# Shaping a nanobody against an HMA domain

The target is an HMA domain-containing protein from Aequorivita, possibly a single domain of it, and the binder is a 120-residue nanobody.

Target sequence: MFELTTLDLNQTTTLNQQVLVFGSNIDTQLKETVVKVLLQDLPGVTDISVDRDNWERILRLECNPEVPSDLVVAKVRSIGFKCYELVG

Starting design: QVQLQESGGGSVQAGGSLRLSCVASGSISRMLLVDWYRQAPGKQRELVAGILFNDKTKYGDFVKGRFTISRDNAKNTVYLQMDSLKPEDTAVYYCAALVSRGGEVQGTYWGHGTQVTVSS

Numbering runs sequentially along each chain, without an antibody scheme. The structures and binding effects described here are all computed, and only experiments could confirm them.

The starting design lies along a mostly hydrophobic stretch of target helix. In CDR1, L32 rests on the target's V34, and L33 on its L30 and V34. In CDR2, L52 covers the target's V34 and V37, while F53 also reaches L38. In CDR3, L98 meets the target's L30, K31 and V34, T108 touches its L30, and V105 lies against a target loop at G80 and F81.

## Trial 1

What does T108V do to a binder threonine that rests on the target's L30? Predicted affinity is far lower than for the starting design, and no reliable pose emerges. Valine keeps threonine's shape but replaces its hydroxyl with a methyl, so this spot probably needs some polarity despite the neighbouring leucine.

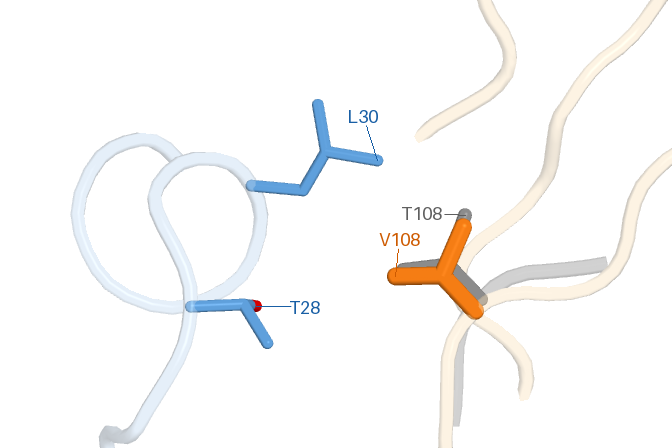
T108V beside the target's T28 and L30, with the old side chain in gray, the new one in orange and target residues in blue. Throughout, dashed lines are the polar contacts of just the one model drawn; only those that persist from model to model count as bonds in the text.

## Trial 2

How does CDR1 respond to R30D/L32T? The binder's R30 only grazes the target's I79, while L32 sits on V34. The pair is predicted to destabilize the complex greatly, leaving the binding position uncertain. Shortening a hydrophobic contact could be responsible, as could reversing a charge, and this trial cannot separate them.

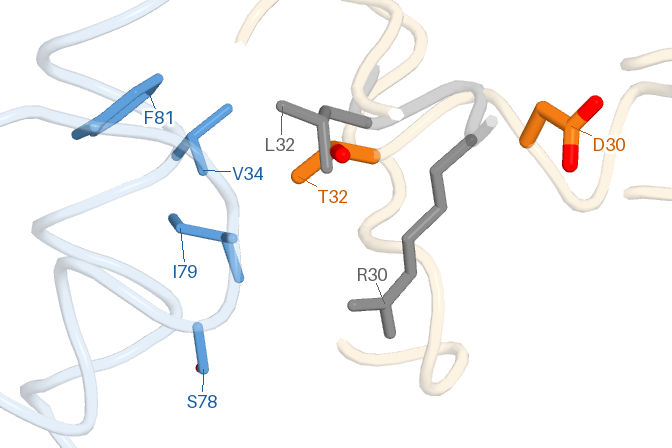
R30D/L32T with the target's V34, S78, I79 and F81.

## Trial 3

What happens when T108D puts a carboxylate where threonine touches the target's L30? Predicted affinity is higher, and this design becomes the current lead. D108 keeps the L30 contact, and also lies against the target's T28 and hydrogen-bonds to it. A short acceptor seems well matched to this polar edge of the hydrophobic patch.

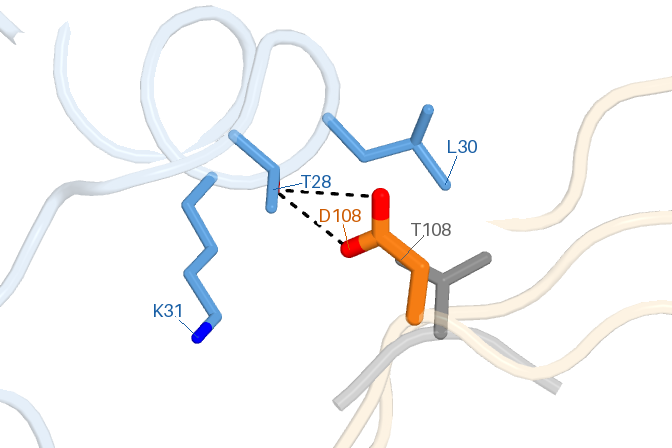
T108D near the target's T28, L30 and K31.

## Trial 4

In the current lead, the binder's L98 lies against the target's K31 and V34, so what follows from L98E? Predicted affinity is much lower, with no dependable pose. Glutamate might in principle pair with the lysine, but the likely cost of burying a charge beside V34 appears to dominate.

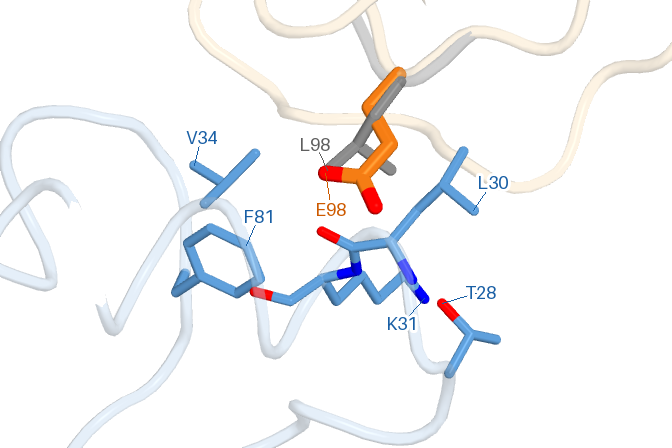
L98E laid onto the earlier design's pose, with the target's T28, L30, K31, V34 and F81.

## Trial 5

How much does A96S matter, when the binder's alanine only brushes the target's L30? It is predicted to destabilize the complex severely. S96 makes no consistent target contact. Elsewhere, D108 loses its hydrogen bond and packing with the target's T28, L33 leaves T33, and V105 picks up K31. The added hydroxyl may shift how CDR3 sits, disturbing contacts well beyond its own.

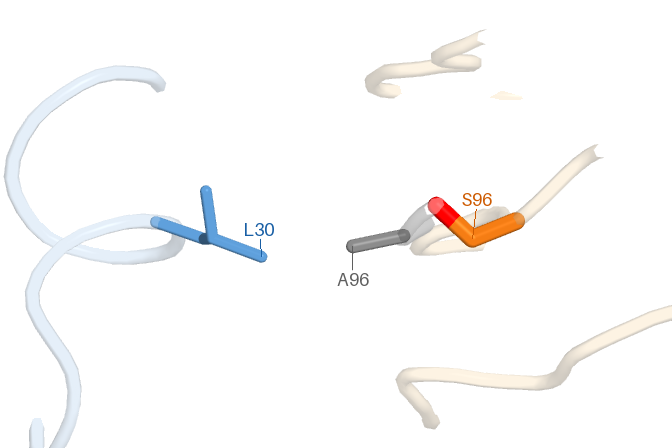
A96S and the target's L30.

## Trial 6

The binder's G107 hydrogen-bonds through its backbone to the target's K31; what does G107W make of this position? Predicted affinity is far lower, and the binder cannot be placed with confidence. Glycine allows backbone shapes and close approaches that tryptophan does not, and the loop may depend on either.

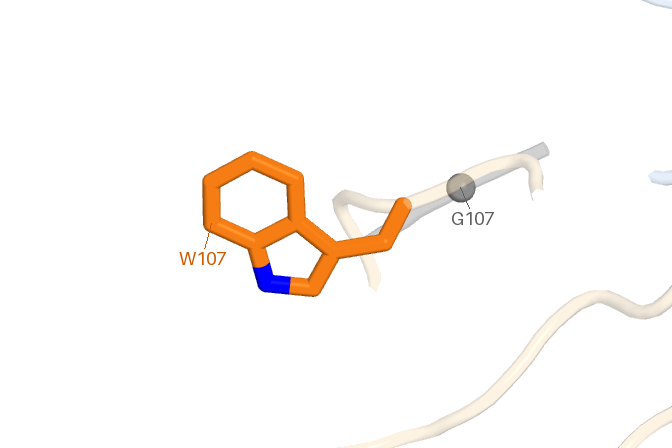
G107W, with no target residue near enough to be drawn.

## Trial 7

How does L98Q fare, with a neutral amide replacing the leucine that meets the target's K31 and V34? The change is predicted to destabilize the complex heavily, and no trustworthy pose results. Since glutamate behaves similarly, charge alone is an unlikely explanation. The position seems to need a hydrocarbon side chain.

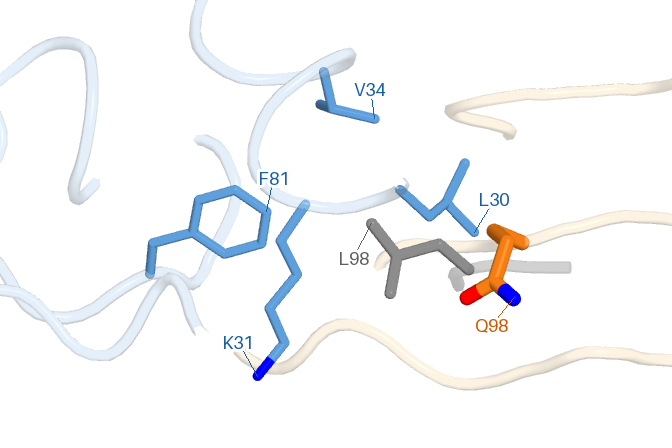
L98Q among the target's L30, K31, V34 and F81.

## Trial 8

What comes of D108Y, which swaps an aromatic ring for the aspartate that bonds to the target's T28 and touches L30? Predicted affinity is much lower, and the pose is unresolved. Tyrosine can form hydrogen bonds too, but its hydroxyl sits at the end of a long, rigid group that probably cannot reproduce aspartate's close fit.

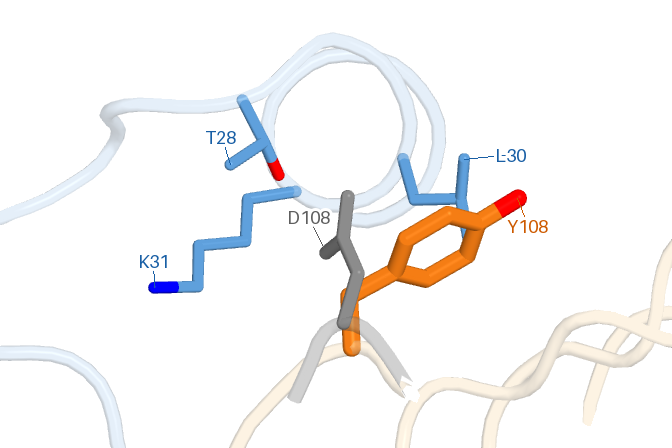
D108Y laid onto the earlier design's pose, beside the target's T28, L30 and K31.

## Trial 9

What is the joint effect of L52M/D108S? The binder's L52 covers the target's V34 and V37, and D108 engages its T28 and L30. Together the changes are predicted to destabilize the complex greatly. M52 keeps both valine contacts and L98 gains the target's L30, but S108 retains only L30. Losing T28 is a plausible cause, although methionine may contribute.

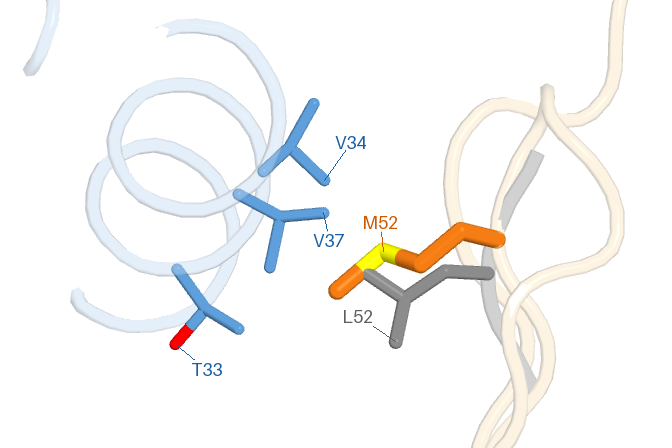
L52M over the target's T33, V34 and V37.

## Trial 10

Where does Y59Q/E104S leave the design? The binder's Y59 has no lasting target contact, and E104 just skims the target's G80. Predicted affinity is essentially unchanged, so the current lead stays. Q59 likewise makes no lasting contact and S104 still skims G80, suggesting that both positions lie outside the working core of the interface.

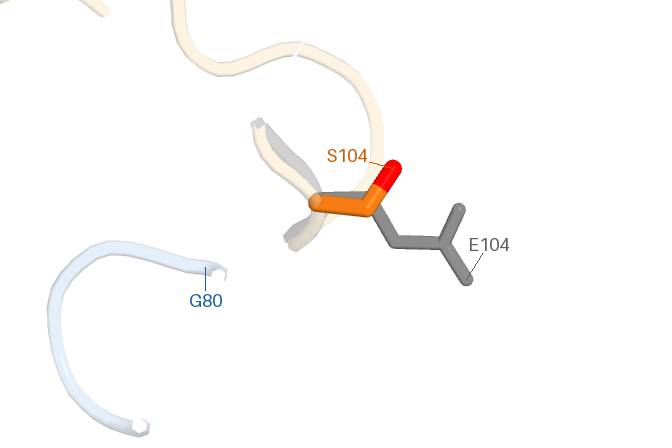
E104S next to the target's G80.

## Trial 11

What does F53I do where the binder's phenylalanine spans the target's V34, V37 and L38? Predicted affinity is far lower. I53 gives up that packing and makes only a glancing contact with the target's I79. Hydrophobicity alone seems insufficient here, with the ring's reach and breadth probably needed to cover the helix.

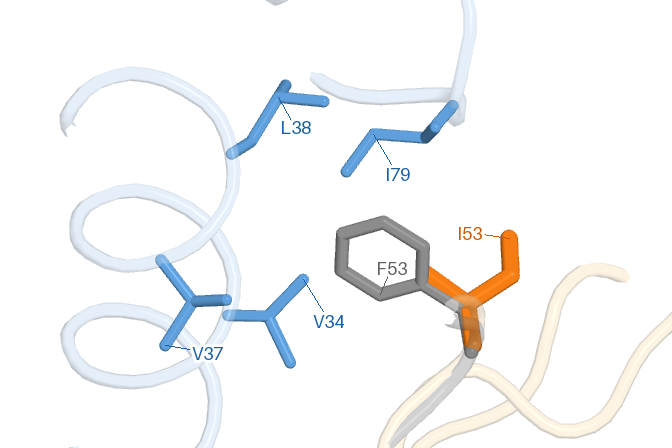
F53I with the target's V34, V37, L38 and I79.

## Trial 12

The binder's V105 rests on the target's G80 and F81 and forms a backbone-to-backbone hydrogen bond with G80, so how does V105T compare? It is predicted to destabilize the complex sharply. T105 loses the bond and hardly reaches G80, while E104 moves against the target's F81 and K82, and L98 gains L30. Valine's nonpolar packing may be what holds the backbone in position to bond.

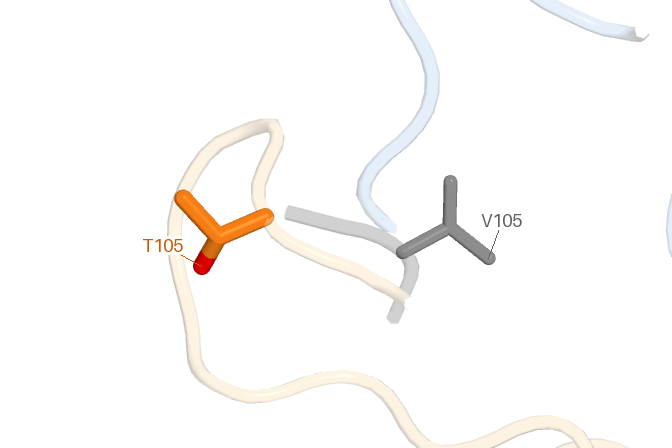
V105T, with the old binder laid onto the new pose and no target residue near enough to be drawn.

## Trial 13

And what of V105F, at the same contact with the target's G80 and F81? Predicted affinity is much lower, and no credible pose is found. The ring is probably too large for a place where the two backbones approach so closely. Taken with threonine, this suggests a need for a side chain that is both compact and nonpolar.

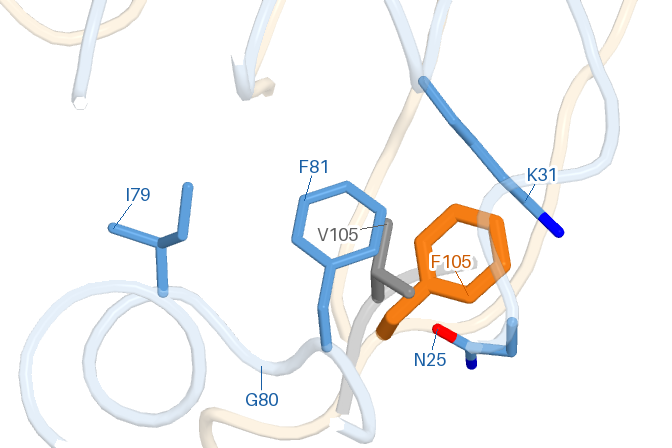
V105F with the target's N25, K31, I79, G80 and F81.

## Trial 14

What does L52F/K58R bring to CDR2? The binder's L52 sits on the target's V34 and V37, and K58 lightly touches T33. The pair is predicted to stabilize the complex, and it joins D108 in the current lead. F52 keeps both valines and extends to the target's T33, while R58 grazes L30 as well as T33. Broader coverage of the helix is a reasonable explanation, but neither change can be credited alone.

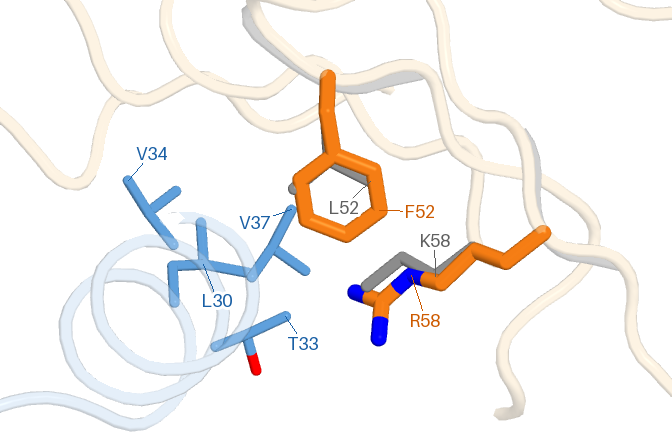
L52F/K58R along the target's L30, T33, V34 and V37.

## Trial 15

The binder's R58 has only faint contact with the target's L30 and T33; what follows from R58V? Predicted affinity is lower than for the current lead. V58 has no steady contact with the target, so arginine's length or charge may contribute more than its light touch suggests.

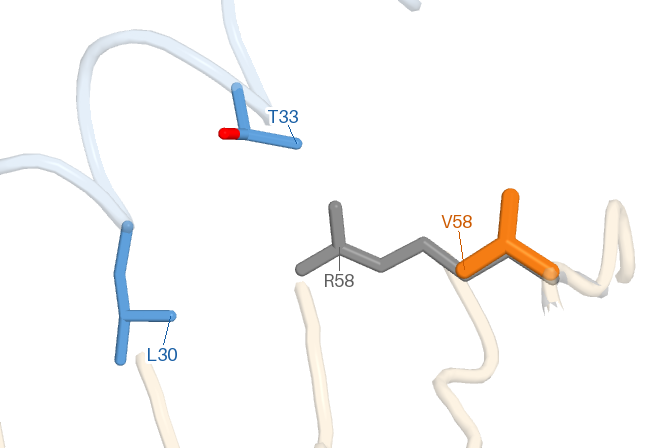
R58V with the target's L30 and T33.

## Trial 16

How does R58Y perform in place of that same arginine at the fringe of the target's L30 and T33? It is predicted to destabilize the complex by a large margin. Y58 still grazes T33, but the binder's F53 loses the target's V37. A rigid ring may unsettle CDR2 where flexible arginine fits, though the contacts do not fully explain so large a drop.

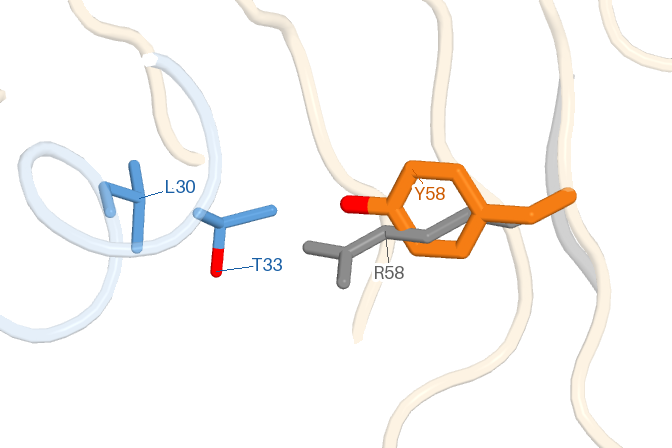
R58Y with the target's L30 and T33.

## Trial 17

What happens when L98I moves the branch point of the leucine lying on the target's K31 and V34? Predicted affinity is higher, and I98 is carried into the current lead. It keeps both contacts and adds the target's L30, although L33 loses the target's T33 and F52 loses V34. Unlike glutamate and glutamine, isoleucine preserves the hydrocarbon surface, and its shape apparently fits this part of the helix better.

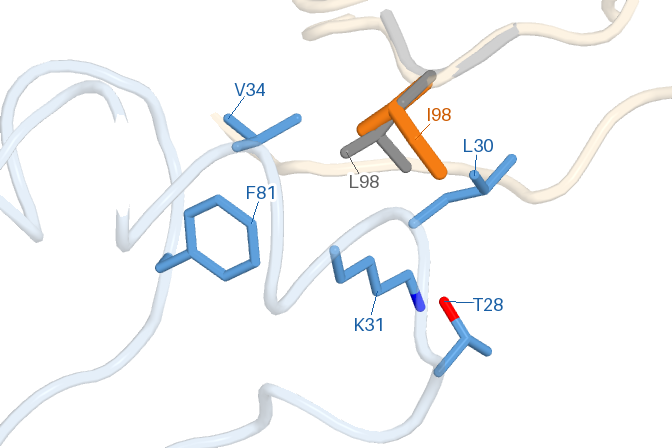
L98I among the target's T28, L30, K31, V34 and F81.

## Trial 18

The binder's F52 now rests on the target's T33 and V37, so what does F52W do? Predicted affinity is about the same, and the current lead keeps F52. W52 hydrogen-bonds to T33 and packs against T33, V34 and V37. The added contacts bring no clear benefit, perhaps because accommodating the larger ring offsets them.

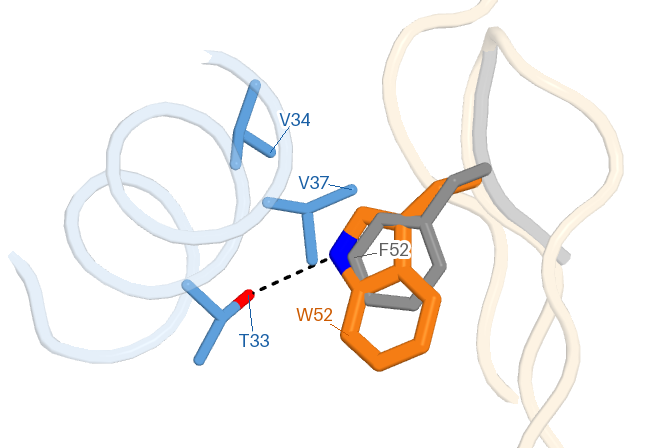
F52W over the target's T33, V34 and V37.

## What the target wants

The best design overall carries L52F/K58R/L98I/T108D. Its predicted affinity is far higher than that of the start, and its interface is modelled with confidence.

Final design: QVQLQESGGGSVQAGGSLRLSCVASGSISRMLLVDWYRQAPGKQRELVAGIFFNDKTRYGDFVKGRFTISRDNAKNTVYLQMDSLKPEDTAVYYCAAIVSRGGEVQGDYWGHGTQVTVSS

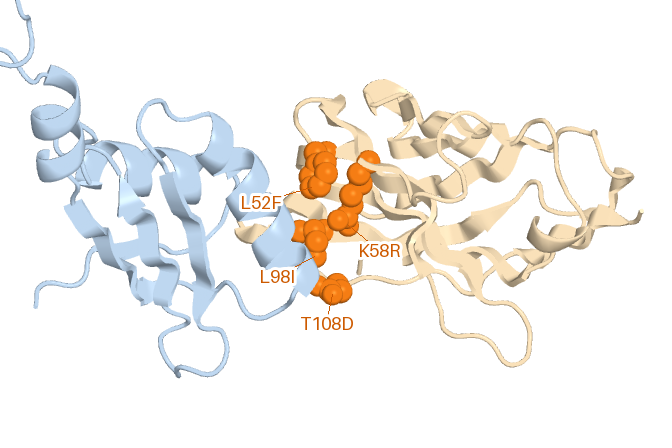
The whole final complex, with the target in pale blue, the binder in pale orange and side chains that differ from the start as orange spheres.

The predictions favor hydrophobic coverage of the target helix from L30 to L38. The binder's L32, L33, F52, F53 and I98 supply it. Position 53 prefers phenylalanine to isoleucine, position 52 takes phenylalanine or tryptophan about equally well, and position 98 does best with isoleucine among the residues tried.

Around that core, they favor closely fitted anchors. Aspartate at 108 bonds to the target's T28, glycine at 107 bonds through its backbone to K31, and a compact, nonpolar valine at 105 sits against G80 and F81. The binder's unchanged K56 also forms a salt bridge with the target's D41 in the final model, though no trial tests it.

The predictions argue against polar side chains at 98 and 105, and against large rings at 105, 107 and 108. They also favor keeping alanine at 96 and arginine at 58, even though both hardly touch the target. Positions 59 and 104 appear more forgiving, at least for the one pair of changes tried.